Designing a minibinder against a pentapeptide repeat protein

The target is a pentapeptide repeat-containing protein from the methanotrophic gill symbiont of Bathymodiolus japonicus.

Target sequence: MSMINKIDIKNIYGEIIYSHKLSVPVEESSINSKDLRGADLRGFDLRSSDLRGFDLRGAKLCGAKLCGADLIDADLRGADLIDADLIYAHMIRTNLIGSNLNGANYTKELKKYCITDETTIF

Starting binder sequence: GLSEVDYFIIALLIEMQEYMKEFMKENGVFAEDVKREDFLNWLVEKTGESEETADARIKVLDYFMGGEWLKVSPEEGAEAVKFLMEEAKNQ

Computed backbone of the complex, before any changes:
């Protein structure tokens, strides 16, 4: 049985670019390895990161570099994306309800394929 | 509601993302540093498709996901989608 104490974000090169330390070690099979709700990623370089299907609800991503990141099916409800750079981010079915993208660098056409509503700030 | 054109675009963008990732891995570059001519030449060699077809696919990718350095107008993006859809019908 493997015990783990962190949840990692990797880029397309397999490098760990962020680690969220768990408060206690747990069995690897007992956790969601994509649960980064509320994570503080302000200003992080997340270029080309593999975030497909991640739970980033309420994450602090202000000023984060997300160029080329894979956010397909990621949950960003309520996330702070102010001034984030999302050029070439793949955001099909990314859930942005309640998130704040004011000042973020994206194309308006991308939001057509994201999940948004009237609470999403552009 | 998404249209038939929207589903075509989505399928194309997913495929092009995978090609772009492969190119980036091979060349050790980030998305914002990809030079269009290099990616075009690589894509033609990789797929064997015509330069015209590869160019249109990159235009659609850049229109929906690209930055200011690879400006693709709405007219150019729409024309590229139209071309690719007509090509698919004539196979």
């Amino acid at each position: 049985m493997s015990m783990i104490n962190k949840i990692d974000i990797k880029n397309i090169y397999g490098e760990i670019i962020y680690s969220h330390k768990l408060s206690v070690p747990v069995e690897e099979s007992s956790i969601n390895s994509k649960d980064l709700r509320g994570a503080d990623l302000r200003g992080f370089d997340l270029r080309s990161s593999d975030l497909r299907g991640f739970d980033l609800r309420g994450a602090k991503l202000c000023g984060a570099k997300l160029c080329g990141a894979d956010l397909i099916d990621a949950d960003l409800r309520g996330a702070d994306l102010i001034d984030a750079d999302l050029i070439y981010a793949h955001m099909i079915r990314t859930n942005l309800i309640g998130s704040n993208l004011n000042g973020a660098n994206y194309t308006k056409e991308l939001k057509k394929y994201c999940i948004t509503d009237e609470t999403t700030i552009f | 509601g998404l249209s038939e054109v929207d589903y075509f675009i989505i399928a194309l963008l997913i495929e092009m993302q995978e090609y772009m990732k492969e190119f980036m891995k091979e060349n050790g570059v980030f998305a914002e540093d990809v030079k269009r001519e290099d990616f075009l030449n690589w894509l033609v060699e990789k797929t064997g498709e015509s330069e015209e077809t590869a160019d249109a696919r990159i235009k659609v990718l850049d229109y929906f996901m690209g930055g200011e350095w690879l400006k693709v107008s709405p007219e150019e993006g729409a024309e590229a989608v139209k071309f690719l859809m007509e090509e698919a019908k004539n196979q």

All structures and binding outcomes here are computed predictions, and none comes from an experiment.

1. The first trial replaces L with H at binder position 70, a loop site that rests against target Y88. What this produces is tighter predicted binding. H70 keeps the packing and adds a hydrogen bond to Y88, probably because its polar ring can serve both purposes. This variant becomes the current lead.

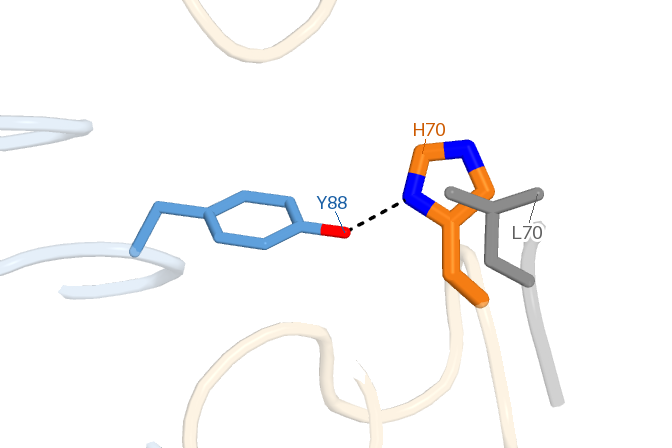
L to H at position 70 beside target Y88, with the old side chain gray, the new one orange and target residues blue. Throughout, dashed lines are the polar contacts of just the one model drawn; some don't hold up in repeat predictions, and the text doesn't count them.

2. Next comes W to Y at position 69, where the binder's tryptophan has no consistent contact with the target. By the model's reckoning, the variant is a stronger binder than the current lead. Y69 lies against target I87, suggesting that the smaller ring settles there more readily. The replacement is carried forward.

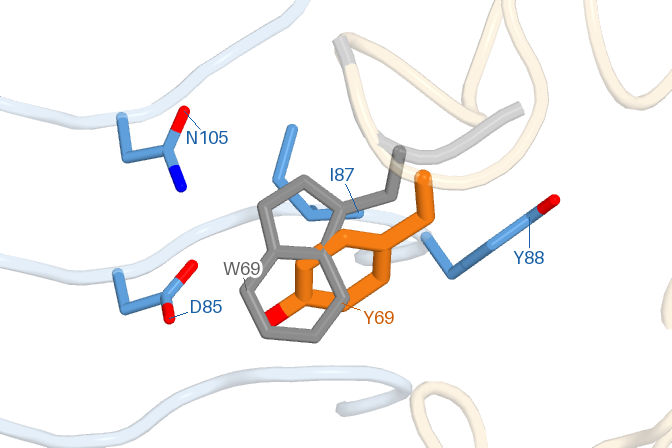
W to Y at position 69, with target I87 and Y88.

3. This trial pairs I to V at position 14 with Q to H at position 17. In the binder's first helix, I14 touches target I92 and Q17 touches target H90. The modelled complex binds about as tightly as the current lead. V14 only grazes H90, while H17 packs against target D70 and H90. A loss may offset a gain, or both changes may matter little. Neither is kept.

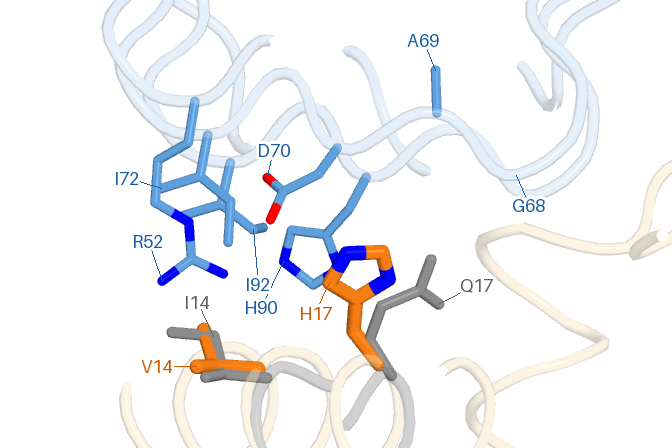
I to V at position 14 and Q to H at position 17, with target D70, H90 and I92.

4. Now I to Q at position 14 accompanies Y to I at position 69; the old residues contact target I92 and I87, respectively. The pair is likely on par with the current lead. Q14 just brushes target I92 and R93, and I69 still covers I87. Both sites seem tolerant, and the lead stays unchanged.

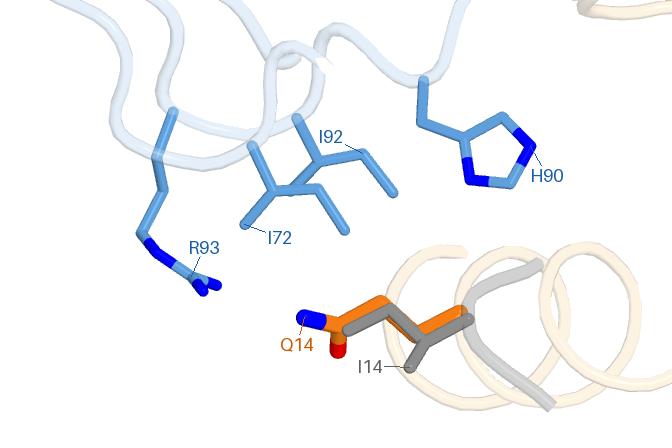
I to Q at position 14, with target I92 and R93.

5. The replacement is A to L at position 31, a binder loop site against target Y88. Predicted binding is lower. L31 still touches Y88, but binder M20 loses that residue, and binder F30 shifts from target R47 to Y13. The extra bulk probably displaces its neighbors, so alanine stays.

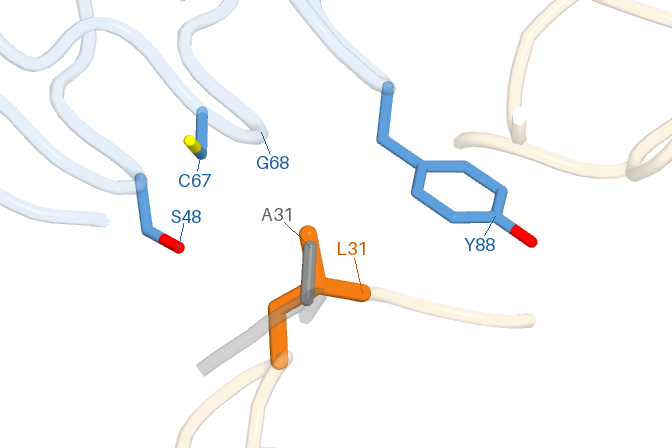
A to L at position 31, with target S48, C67 and Y88.

6. Here L to Y at position 13 joins I to K at position 14. Both old residues pack against target I92, and L13 also reaches target Y113. Computed affinity falls sharply relative to the current lead. Binder Y13 contacts target H90 and I92 but misses Y113, while K14 brings positive charge near target R93. Lost packing and repulsion are both plausible causes, and both replacements are dropped.

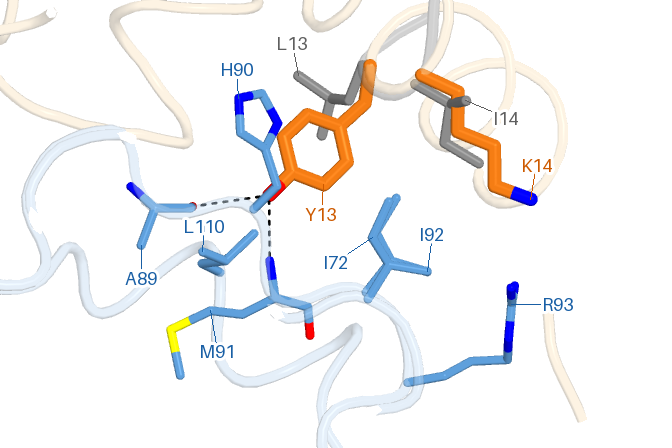
L to Y at position 13 and I to K at position 14, with target H90, I92 and R93.

7. This trial makes D to L at position 6. The binder's aspartate forms a salt bridge with target K112, and both hydrogen-bonds to and packs against target Y113. The result is much weaker predicted binding. L6 scarcely reaches K112, and binder L2, I9 and I10 all lose Y113. The aspartate, which is retained, appears to anchor this end of the helix through polar bonds that leucine cannot make.

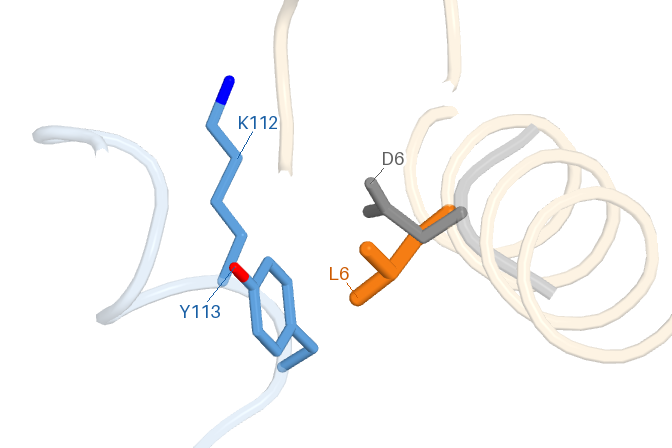
D to L at position 6, with target K112 and Y113.

8. Q to L at position 17 comes with M to I at position 20; the originals touch target H90 and Y88, respectively. The model rates the variant a weaker binder than the current lead. L17 keeps H90, but I20 finds no lasting contact. The shorter, branched side chain may fall short of Y88, although removing the polar group at 17 could also count. Neither is adopted.

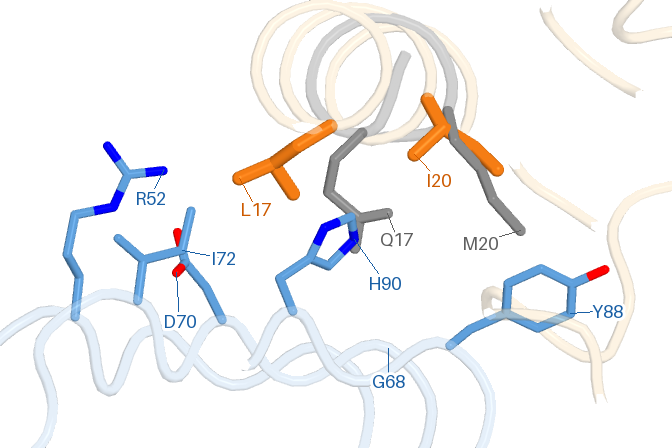
Q to L at position 17 and M to I at position 20, with target Y88 and H90.

9. The replacements are M to Q at position 24 and F to Y at position 30. Binder M24 packs against target I12 and makes a backbone hydrogen bond to target Y13, while F30 lies against target R47. The complex is predicted to bind more tightly than the current lead. Q24 keeps I12 and exchanges the Y13 bond for one to target S48; Y30 stays on R47. The new bond may help, but the credit belongs to the pair, and both enter the lead.

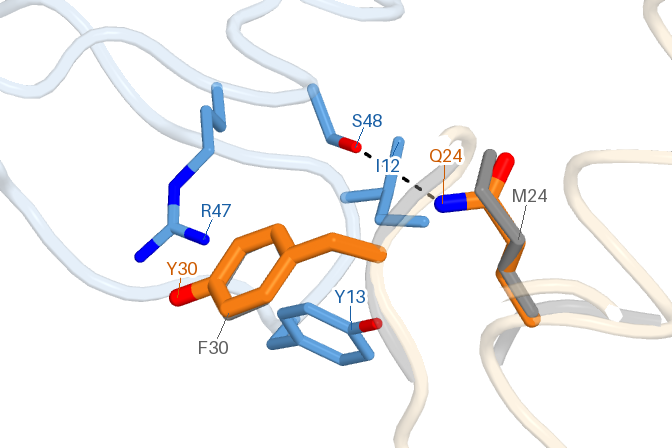
M to Q at position 24 and F to Y at position 30, with target I12, Y13, R47 and S48.

10. Next is L to I at position 61, in the binder's third helix, where leucine only skims target Y88. The variant is likely to bind about as well as the current lead. I61 is equally peripheral, which may explain the indifference. Leucine remains.

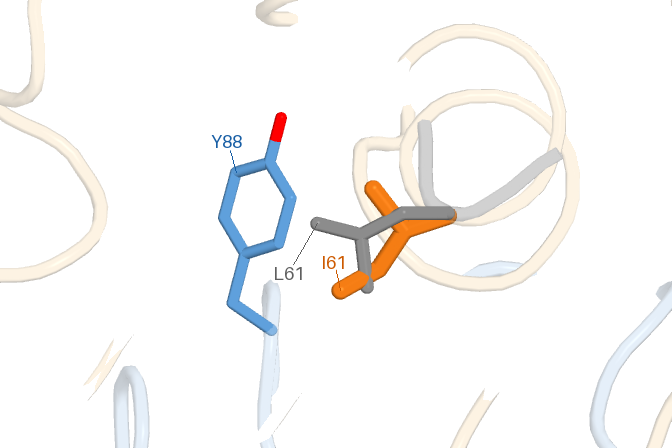
L to I at position 61, with target Y88.

11. This trial places G to Y at position 67, where the binder's loop backbone hydrogen-bonds to target T107. Modelled binding is lower. Y67 gives up that bond and lies against target I87, which binder Y69 no longer reaches; binder M20 also loses target Y88. The ring seems to rearrange the loop at its neighbor's expense, so glycine stays.

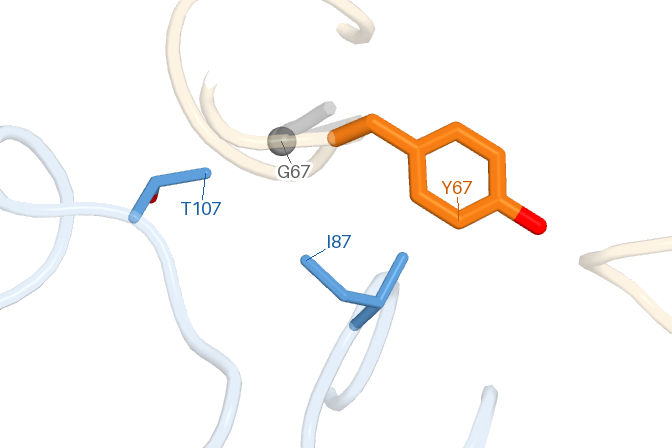
G to Y at position 67, with target I87 and T107.

12. The replacement is I to L at position 10, where the binder's first helix meets target I92 and Y113. Expected affinity decreases relative to the current lead. L10 touches the same residues, so its contacts offer no clear explanation. Isoleucine is kept.

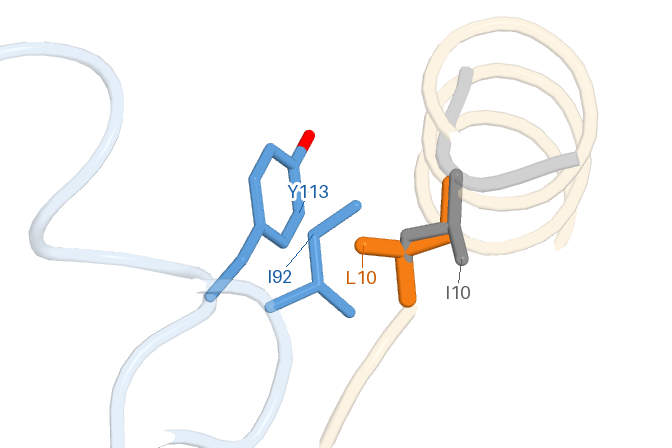
I to L at position 10, with target I92 and Y113.

13. Now comes Y to D at position 30, whose ring lies against target R47. This produces far weaker predicted binding. D30 forms a salt bridge with R47, but binder V29 loses its backbone bond to target Y13, and binder Q17 and E18 lose their bonds to target R52. A charge pair apparently cannot substitute for a ring that supports the loop. Tyrosine stays.

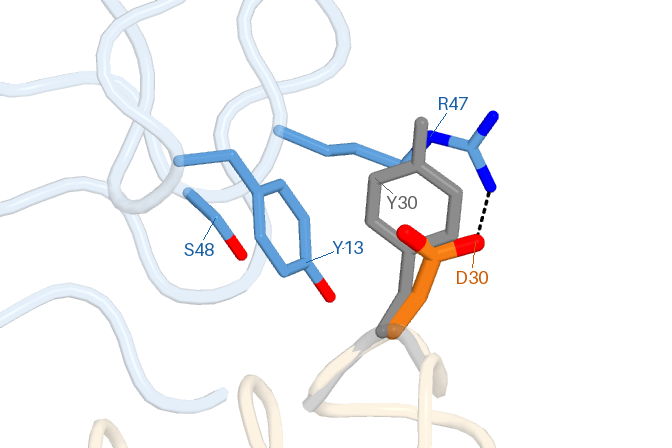
Y to D at position 30, with target Y13, R47 and S48.

14. This trial makes M to F at position 65. The binder's methionine packs against target Y88 and H90 and shares a backbone hydrogen bond with Y88. In the model, the variant is a weaker binder than the current lead. F65 keeps these contacts and adds target I92 and L110, so lost contacts are not the explanation. Perhaps a rigid ring fits less comfortably than flexible methionine, which remains.

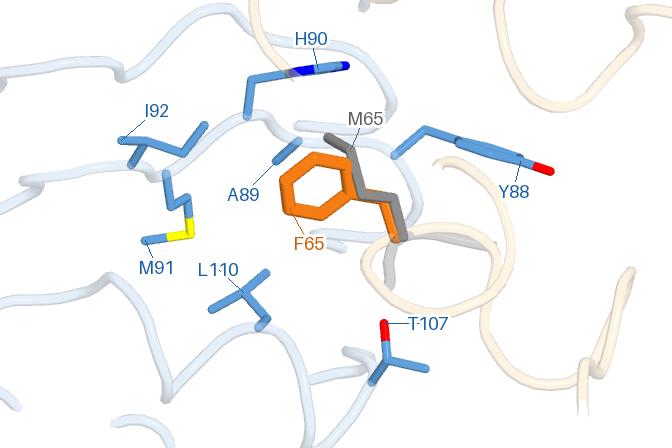
M to F at position 65, with target Y88, H90, I92 and L110.

15. I to E at position 9 is combined with G to M at position 67. Binder I9 rests on target Y113, and G67 bonds through its backbone to target T107. The computed complex binds less tightly than the current lead. E9 adds a salt bridge to target K112 and a hydrogen bond to Y113, while M67 trades T107 for target I87. Binder M20 again loses target Y88, as in trial 11, which casts suspicion on position 67 without clearing E9. Both are discarded.

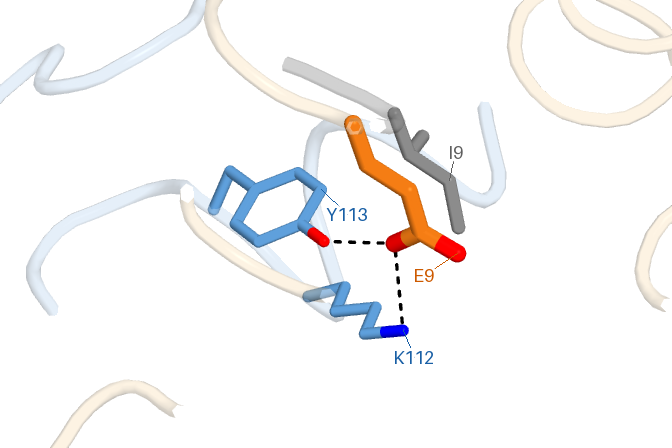
I to E at position 9, with target K112 and Y113.

16. The replacement is V to I at position 29, a binder loop residue with a backbone hydrogen bond to target Y13. The variant is likely a match for the current lead. I29 preserves the bond, which presumably depends little on the side chain. Valine stays.

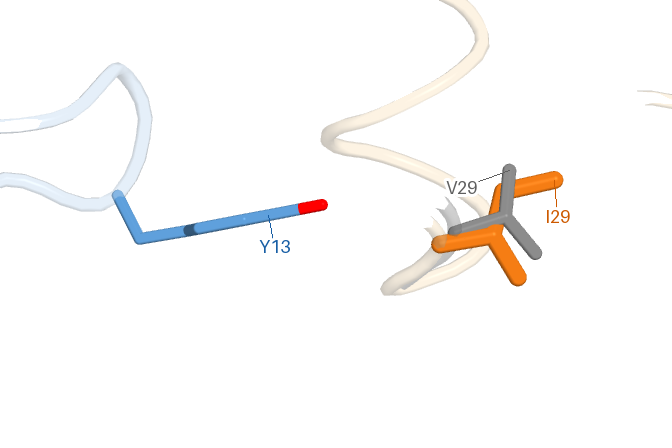
V to I at position 29, with target Y13.

The best design is the lead from trial 9, carrying H70, Y69, Q24 and Y30. It is predicted to bind far better than the start, with a confidently modelled interface.

Final binder sequence: GLSEVDYFIIALLIEMQEYMKEFQKENGVYAEDVKREDFLNWLVEKTGESEETADARIKVLDYFMGGEYHKVSPEEGAEAVKFLMEEAKNQ

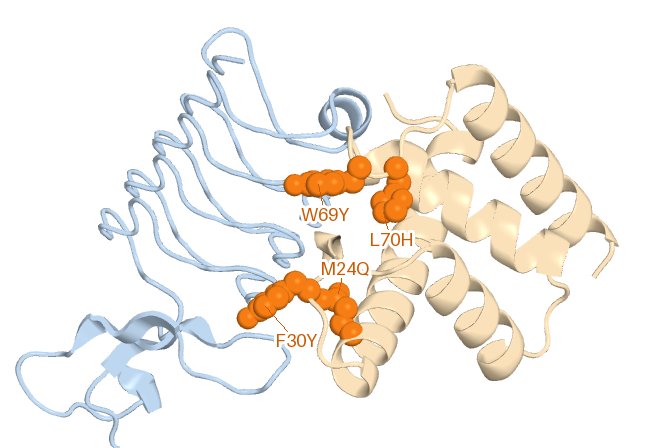
The final complex, with the target pale blue, the binder pale orange and side chains that differ from the start as orange spheres.

The predictions favor a binder that grips the target's helix at K112 and Y113 with aspartate at position 6, supported by isoleucine at 10. Around target Y88 they favor flexible methionines at 20 and 65 and a small alanine at 31. In the nearby binder loop they prefer glycine at 67, a side chain smaller than tryptophan at 69 to cover target I87, and histidine at 70, although its bond to Y88 does not persist in the final model. Glutamine at 24, bonding to target S48, is favored together with tyrosine at 30 against target R47. Binder positions 29 and 61 accept conservative changes.

The predictions argue against added bulk at 31, 65 or 67, against removing the acid at 6 or the ring at 30, and, less certainly, against positive charge near target R93. An extra contact or salt bridge appears to offer little when it comes with disruption of the surrounding interface.